Substitutions in a minibinder against a MarR-type helix-turn-helix protein

The target is an HTH marR-type domain-containing protein from Geobacteraceae.

Target sequence: MEILHSGNMNDTIKKNIDAKTERQARELMLRMARIIESIIIPGKHPLPDLAVTPREINVMLLLGDKGETTMTELAAAIDAPLSTVTRIADKLERKGLILRSRSDRDRRIVVVAASEKGQMLHNSMREHQLAVSHKMLELLGHDEREVFLGLMAKMANGLGEVNR

Starting binder sequence: SRLYRRFRRRWRELERELERAFEEYMRTVRRRRRGEGATEEDVLRALRRVLRVLAKMYDNVQSYNFQELAGLL

A model of the two together, with the target as the first chain:
Amino acid sequence: MEILHSGNMNDTIKKNIDAKTERQARELMLRMARIIESIIIPGKHPLPDLAVTPREINVMLLLGDKGETTMTELAAAIDAPLSTVTRIADKLERKGLILRSRSDRDRRIVVVAASEKGQMLHNSMREHQLAVSHKMLELLGHDEREVFLGLMAKMANGLGEVNR
Amino acid sequence: SRLYRRFRRRWRELERELERAFEEYMRTVRRRRRGEGATEEDVLRALRRVLRVLAKMYDNVQSYNFQELAGLL
């Protein structure tokens, strides 16, 4: 009696756990997308599209973080050929977001840095990111913050291996 | 604004892409669990596609924010 009911009960329990996990995975996916959406800066303005790519934006943000950088260091930092970095630098310089010069130490070396405008834009982006992060933590109780950060670290470490 | 409408249109496209990628991922997970020909590499490939769509969604937000902030300068 127990063996027959036990076998049938175990199959039912497994199906319920799998279905629950599938619902939770969908919920997680949707909530992650919603959080990403919430990062936008609300507002409307009439300015034309800058026509910059995400990689070009990341280069601008990297320069604002690092300060003056050689073209070779920049190429390594974004894992791209020097020719690709040169094209990105050409575009950002035309838009007034970076400055290029030659190193005082070795005139063969080209260095790049954010312009005044580029640095202001970088700083505004970072300030917004920090403000969003601060607001997210304010939504959590003090006890919840450490748990949340720990769970996020666990997921980030594991997902980093998948993206390989 | 034109910038915001472009952002919203792209976002809706990415939401649909995310749903399709996630459904394919779940179908692959179910096939592997049932022994129906899916490999672990098939599951990982499908998961990487979901993560790539989330990255595109983040990129869309970053592009909008970059242009919005540039307009305030």

Every structure and binding outcome described here comes from computation, and none has been measured.

The first mutant is L54Y/D59E. In the binder's second helix, Leu54 packs on target Met32 and Asp59 on target Pro54. The mutant scores above the starting design and becomes the running best. Tyr54 keeps Met32, extends to target Met29 and Ile36, and hydrogen bonds to the Met29 backbone, while Glu59 still rests on Pro54. The tyrosine is the likelier contributor, since its ring can cover a nonpolar patch while its hydroxyl finds a polar partner.

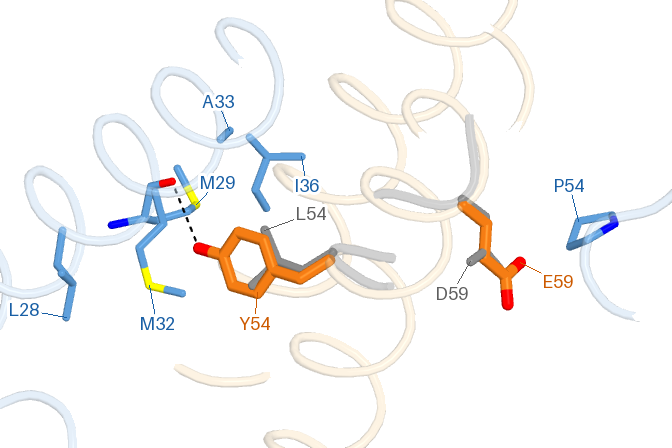
L54Y/D59E near target Met29, Met32, Ile36 and Pro54, with old side chains gray, new ones orange and target residues blue. In every panel, a dashed line is a polar contact in that particular model; a bond that most other predictions lack is treated as absent in the text.

In W11Y/L44M/Y54E, the binder gives up Tyr54, the packing of Trp11 on target Ala33, Ile36 and Glu37, and that of Leu44 on target Val162. Predicted affinity is much lower. Tyr11 and Met44 stay in contact, but Glu54 hardly reaches the target. A short, charged side chain is probably a poor cover for the patch the tyrosine occupied.

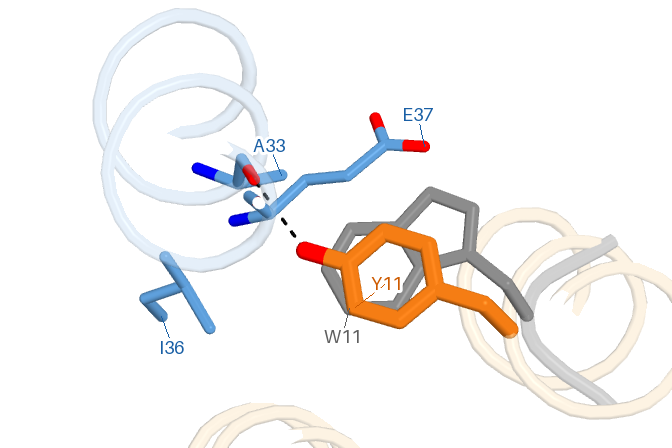
W11Y beside target Ala33, Ile36 and Glu37.

F66Y/Q67R alters neighboring binder residues. Phe66 sits in a hydrophobic pocket of target Leu50, Val52, Ile57, Met60, Leu97, Leu121 and Met125, and Gln67 touches Leu50. The pair is expected to reduce affinity sharply. Tyr66 loses Leu50, Val52 and Leu97, while Arg67 hydrogen bonds to the Val52 backbone. Either a hydroxyl in the pocket or a long cation at its rim could be responsible.

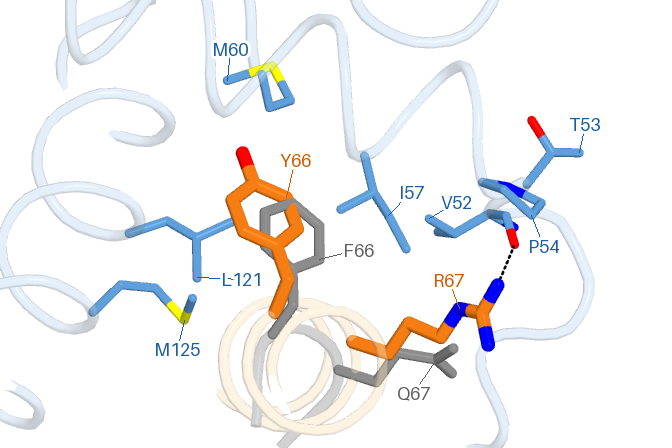
F66Y/Q67R with target Val52, Ile57, Met60, Leu121 and Met125.

R48Q/Q62L/Q67R replaces Gln67 again, along with binder Arg48, which packs on target Val162 and bonds to its backbone, and Gln62, which only grazes the target. This mutant is predicted to bind far more weakly. Gln48 preserves the Val162 contacts, Leu62 remains peripheral, and Arg67 bonds to the backbone of target Leu50 and Val52. Suspicion falls on the arginine, shared with the previous mutant, although its contacts do not explain the loss.

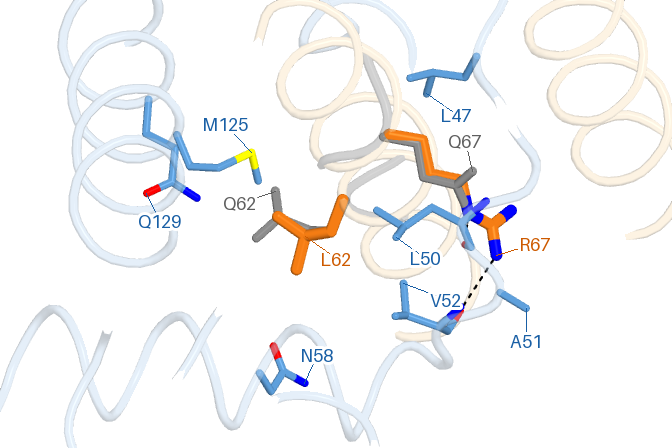
Q67R and Q62L near target Leu50, Val52, Met125 and Gln129.

F22Y/L44T/F66K changes Phe66 and Leu44 together with binder Phe22, which lies on target Ala25, Arg26 and Met29. It scores far below the running best. The prediction yields no reliable bound arrangement, so new contacts cannot be assigned. Burying a lysine charge in the hydrophobic pocket is a plausible cause.

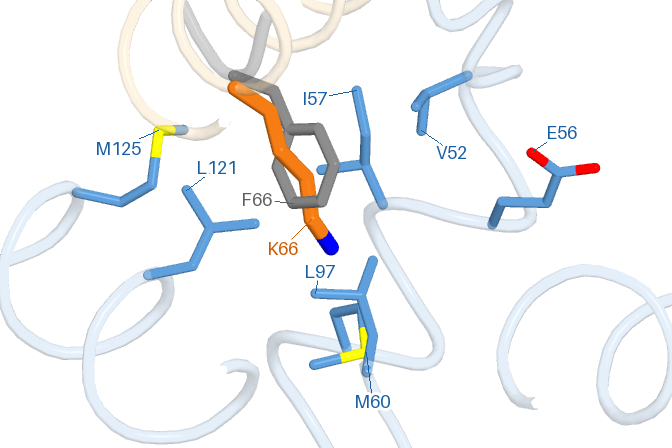
F66K and target Val52, Ile57, Met60, Leu97, Leu121 and Met125.

In A21D/S63V/Q67N, binder Ala21 has no stable target contact, Ser63 brushes target Ile57, and Gln67 lies against target Leu50. Predicted affinity is higher, and all three substitutions enter the running best. Val63 packs on target Pro54 and Ile57, Asn67 hydrogen bonds to the Leu50 backbone, and Asp21 stays out of the interface. A small nonpolar group seems to suit the helix surface, and a short amide the loop backbone, though their contributions cannot be separated.

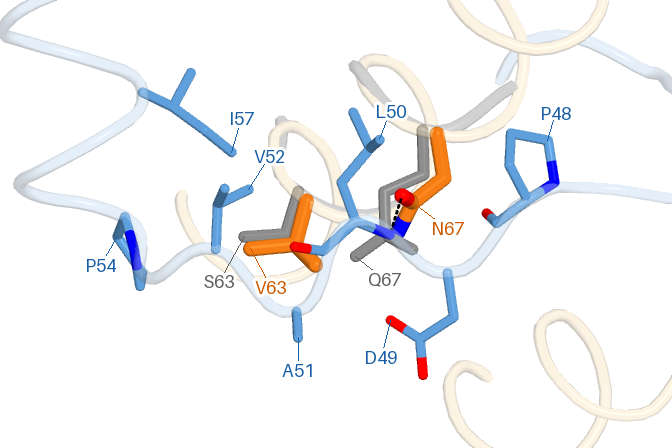
Q67N and S63V beside target Leu50, Pro54 and Ile57.

L18N/N67Y replaces that new asparagine and binder Leu18, which packs on target Met29. The mutant is predicted to bind more weakly. Asn18 still touches Met29, but is a more polar partner for it. Tyr67 packs on target Leu47, Leu50 and Val52 and moves its hydrogen bond to the Val52 backbone, while binder Arg6 loses its salt bridge to target Asp49. As with arginine, a large residue at 67 may disturb the fit of this loop.

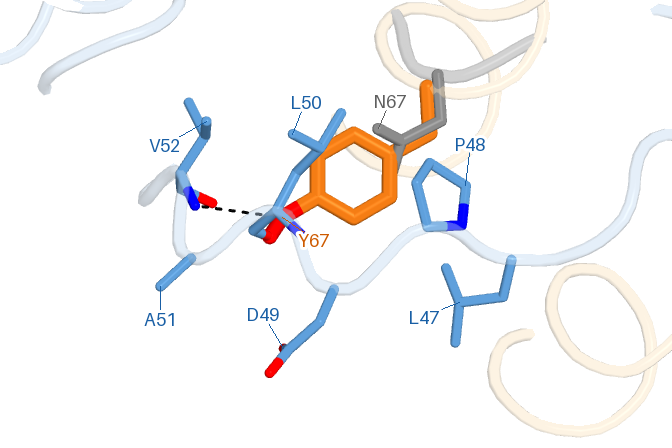
N67Y along the target loop from Leu47 to Val52.

L44R/E68Y/L72Q changes binder Leu44, on target Val162, Glu68, on target Ile41 and Leu47, and Leu72, on target His45. Predicted affinity is about the same, and the running best stands. Tyr68 packs on Ile41 and His45 and hydrogen bonds to the histidine, whereas Arg44 and Gln72 make only glancing contact. Gains and losses may cancel.

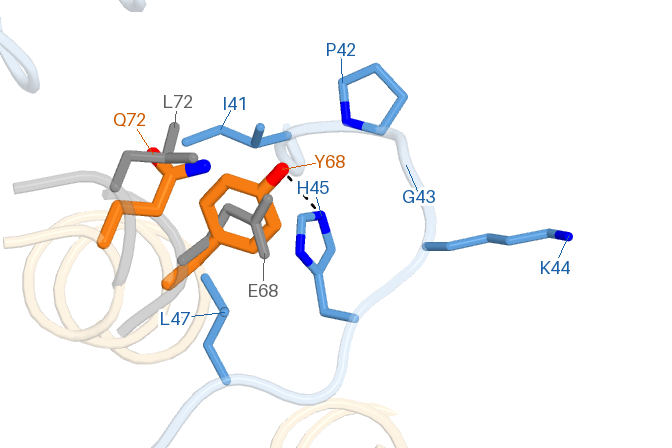
E68Y and L72Q near target Ile41, His45 and Leu47.

F22V/R30H/Y54L shrinks Phe22, restores the original Leu54, and replaces binder Arg30, which forms a salt bridge with target Glu22. The combination is expected to reduce affinity greatly. Val22 loses target Ala25, His30 offers Glu22 only a hydrogen bond, and Leu54 loses target Met29. Binder Leu47 and Arg48 also let go of target Val162. Weakening several neighboring contacts together may loosen this end of the interface.

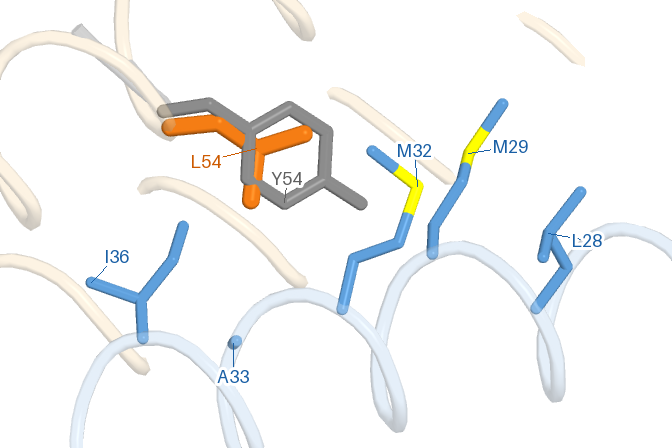
Y54L with target Met29, Met32, Ala33 and Ile36.

E23A/F66Q/L72Y replaces Phe66, Leu72 and binder Glu23, the salt-bridge partner of target Arg26. The mutant scores well below the running best. Ala23 makes no lasting contact, Tyr72 stays on target His45, and Gln66 loses target Leu50, Met60 and Leu97. The polar amide is the likeliest culprit, as it fills the hydrophobic pocket less completely than a ring.

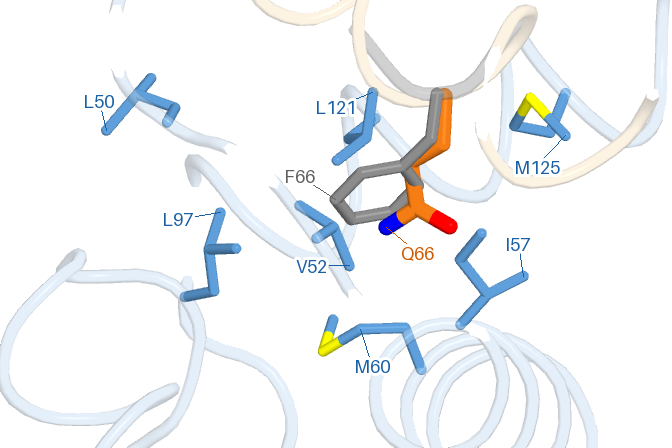
F66Q among target Leu50, Ile57, Met60, Leu97 and Met125.

Y54L/F66Y/A70F combines two earlier substitutions with one at binder Ala70, which touches target Leu50 and Leu121. Predicted affinity is essentially unchanged, and the mutant is not carried forward. Leu54 again loses target Met29 and Tyr66 loses target Leu50 and Leu97, but Phe70 packs on target Ala51, Val52, Leu97 and Leu121. The added ring may compensate. Neither Leu54 nor Tyr66 is therefore always costly, which points toward their companions in the earlier mutants.

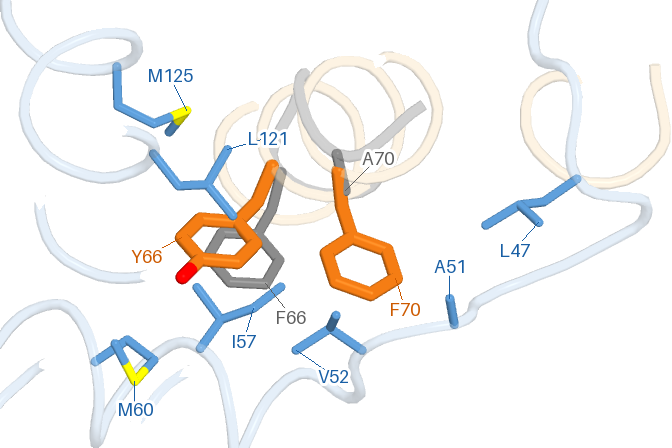
F66Y and A70F with target Ala51, Val52, Ile57, Met60 and Leu121.

L51F/E59F puts aromatic rings in place of binder Leu51, on target Leu159, and Glu59, on target Pro54. Predicted affinity is lower. Both contacts persist and Phe59 adds target Asn58, but binder Tyr54 loses target Ala33 and Phe66 loses target Leu50. The extra bulk may shift the second helix away from its better fit.

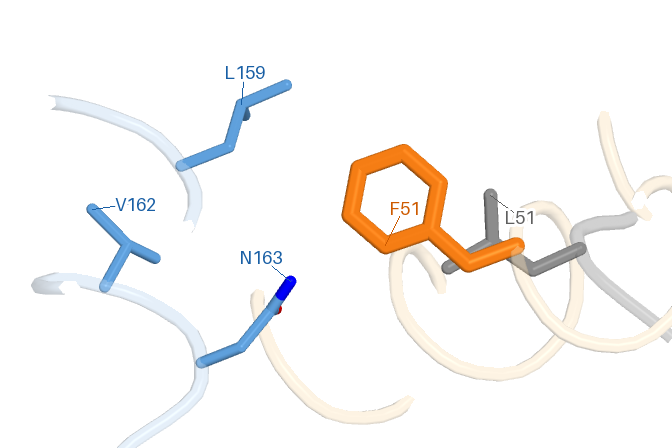
L51F next to target Leu159, Val162 and Asn163.

E23Y/Y64L/A70F revisits Glu23 and Ala70 and replaces binder Tyr64, which packs on target Ile40 and Leu47. It scores about level with the running best, which is retained. Tyr23 has no stable contact, Leu64 keeps only Ile40, and Phe70 adds target Leu97 to the alanine's partners. Phe70 may again be offsetting losses. The Glu23 salt bridge appears dispensable here, strengthening the case against Gln66 in the earlier mutant.

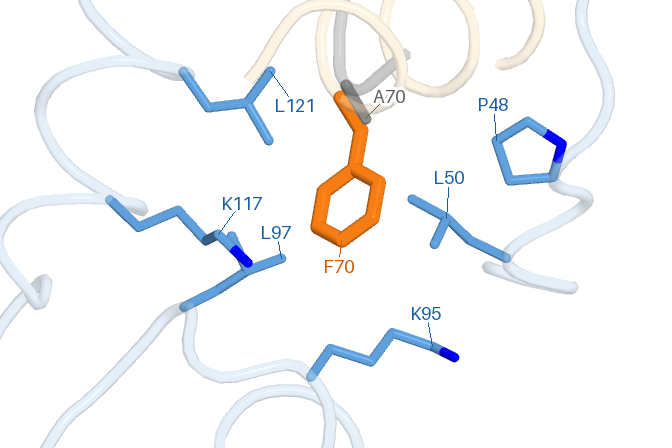
A70F near target Leu50, Leu97 and Leu121.

E59D/E68Y/L72E changes binder Glu59, on target Pro54, Glu68, on target Ile41 and Leu47, and Leu72, on target His45. The substitutions are expected to enhance affinity, and this becomes the running best. Asp59, the original residue, keeps Pro54, and Glu72 leaves the interface. Tyr68 lies across target Ile41, Gly43, His45 and Leu47 and hydrogen bonds to the Pro42 backbone, while binder Ser1 and Tyr4 engage target Lys44. Better contact with this loop is the probable reason, but Tyr68 brought no net gain alongside L44R/L72Q, so its value seems to depend on context.

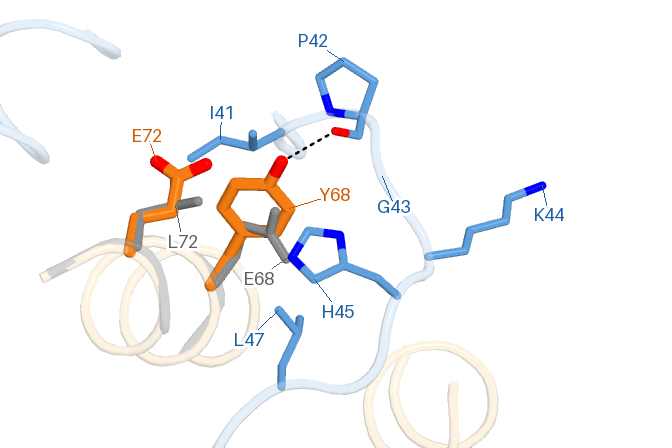
E68Y and L72E beside the target loop from Ile41 to Leu47.

In L3K/L47I/R48F, binder Leu3 starts on target Leu47 and Asp49, and binder Leu47 and Arg48 both hold target Val162. The mutant scores below the running best. Lys3 gains a salt bridge to Asp49, but neither Ile47 nor Phe48 keeps a steady contact, and binder Ser1 and Tyr4 release target Lys44. An exposed ion pair probably cannot repay these losses.

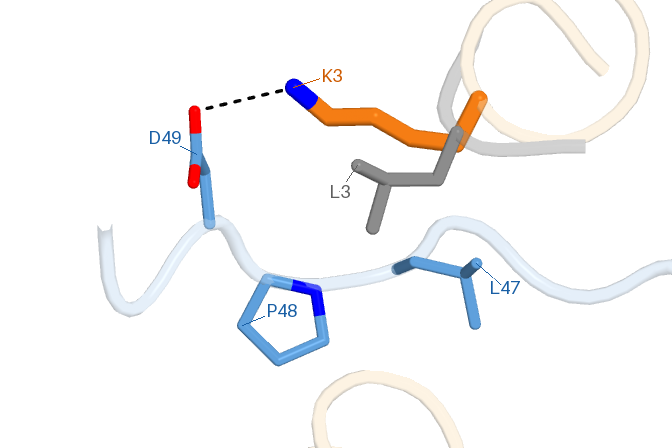
L3K with target Leu47, Pro48 and Asp49.

Y54F/V63S/Y64F removes the hydroxyls of binder Tyr54 and Tyr64, which bond to the backbone of target Met29 and Gly43 respectively, and takes Val63 off target Pro54 and Ile57. It is predicted to bind more weakly. Phe54 keeps its packing without the hydrogen bond, Phe64 retains only target Ile40, and Ser63 just skims Ile57. The hydroxyls and the valine probably help collectively, though Leu64 was tolerated earlier.

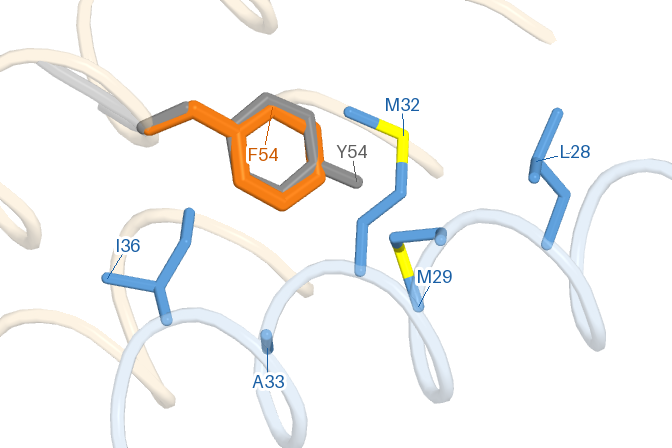
Y54F against target Met29, Met32, Ala33 and Ile36.

The best design overall carries A21D/L54Y/S63V/Q67N/E68Y/L72E and is predicted to bind far more tightly than the starting design, with a confidently modelled interface.

Final binder sequence: SRLYRRFRRRWRELERELERDFEEYMRTVRRRRRGEGATEEDVLRALRRVLRVYAKMYDNVQVYNFNYLAGEL

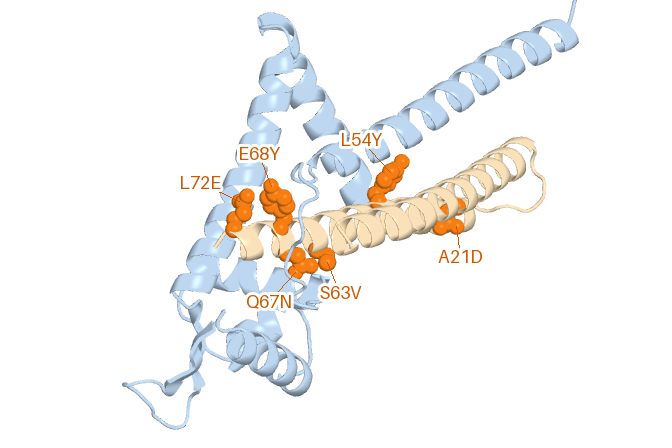
The final complex, with the target pale blue, the binder pale orange, and side chains that differ from the start as orange spheres.

The predictions favor a binder that fills the target's hydrophobic pocket around Ile57, Met60, Leu121 and Met125 with an aromatic ring at position 66, preferably phenylalanine. They also favor tyrosines at binder positions 54 and 68, where a ring can pack while a hydroxyl reaches the backbone, at target Met29 and Pro42 respectively. Near the pocket, the preferred pair is a small hydrophobic Val63 and a short, polar Asn67, while position 70 accepts alanine or phenylalanine. The best design also keeps binder Trp11, Leu18 and Phe22 along the target helix bearing Met29 and Ile36, Arg30 opposite target Glu22, and Leu47 and Arg48 on target Val162.

The predictions disfavor lysine or glutamine at binder position 66, glutamate at 54, large side chains at 67, paired phenylalanines at 51 and 59, and changes that release target Val162. Since every mutant combines substitutions, these preferences are inferences, firmest where several mutants agree.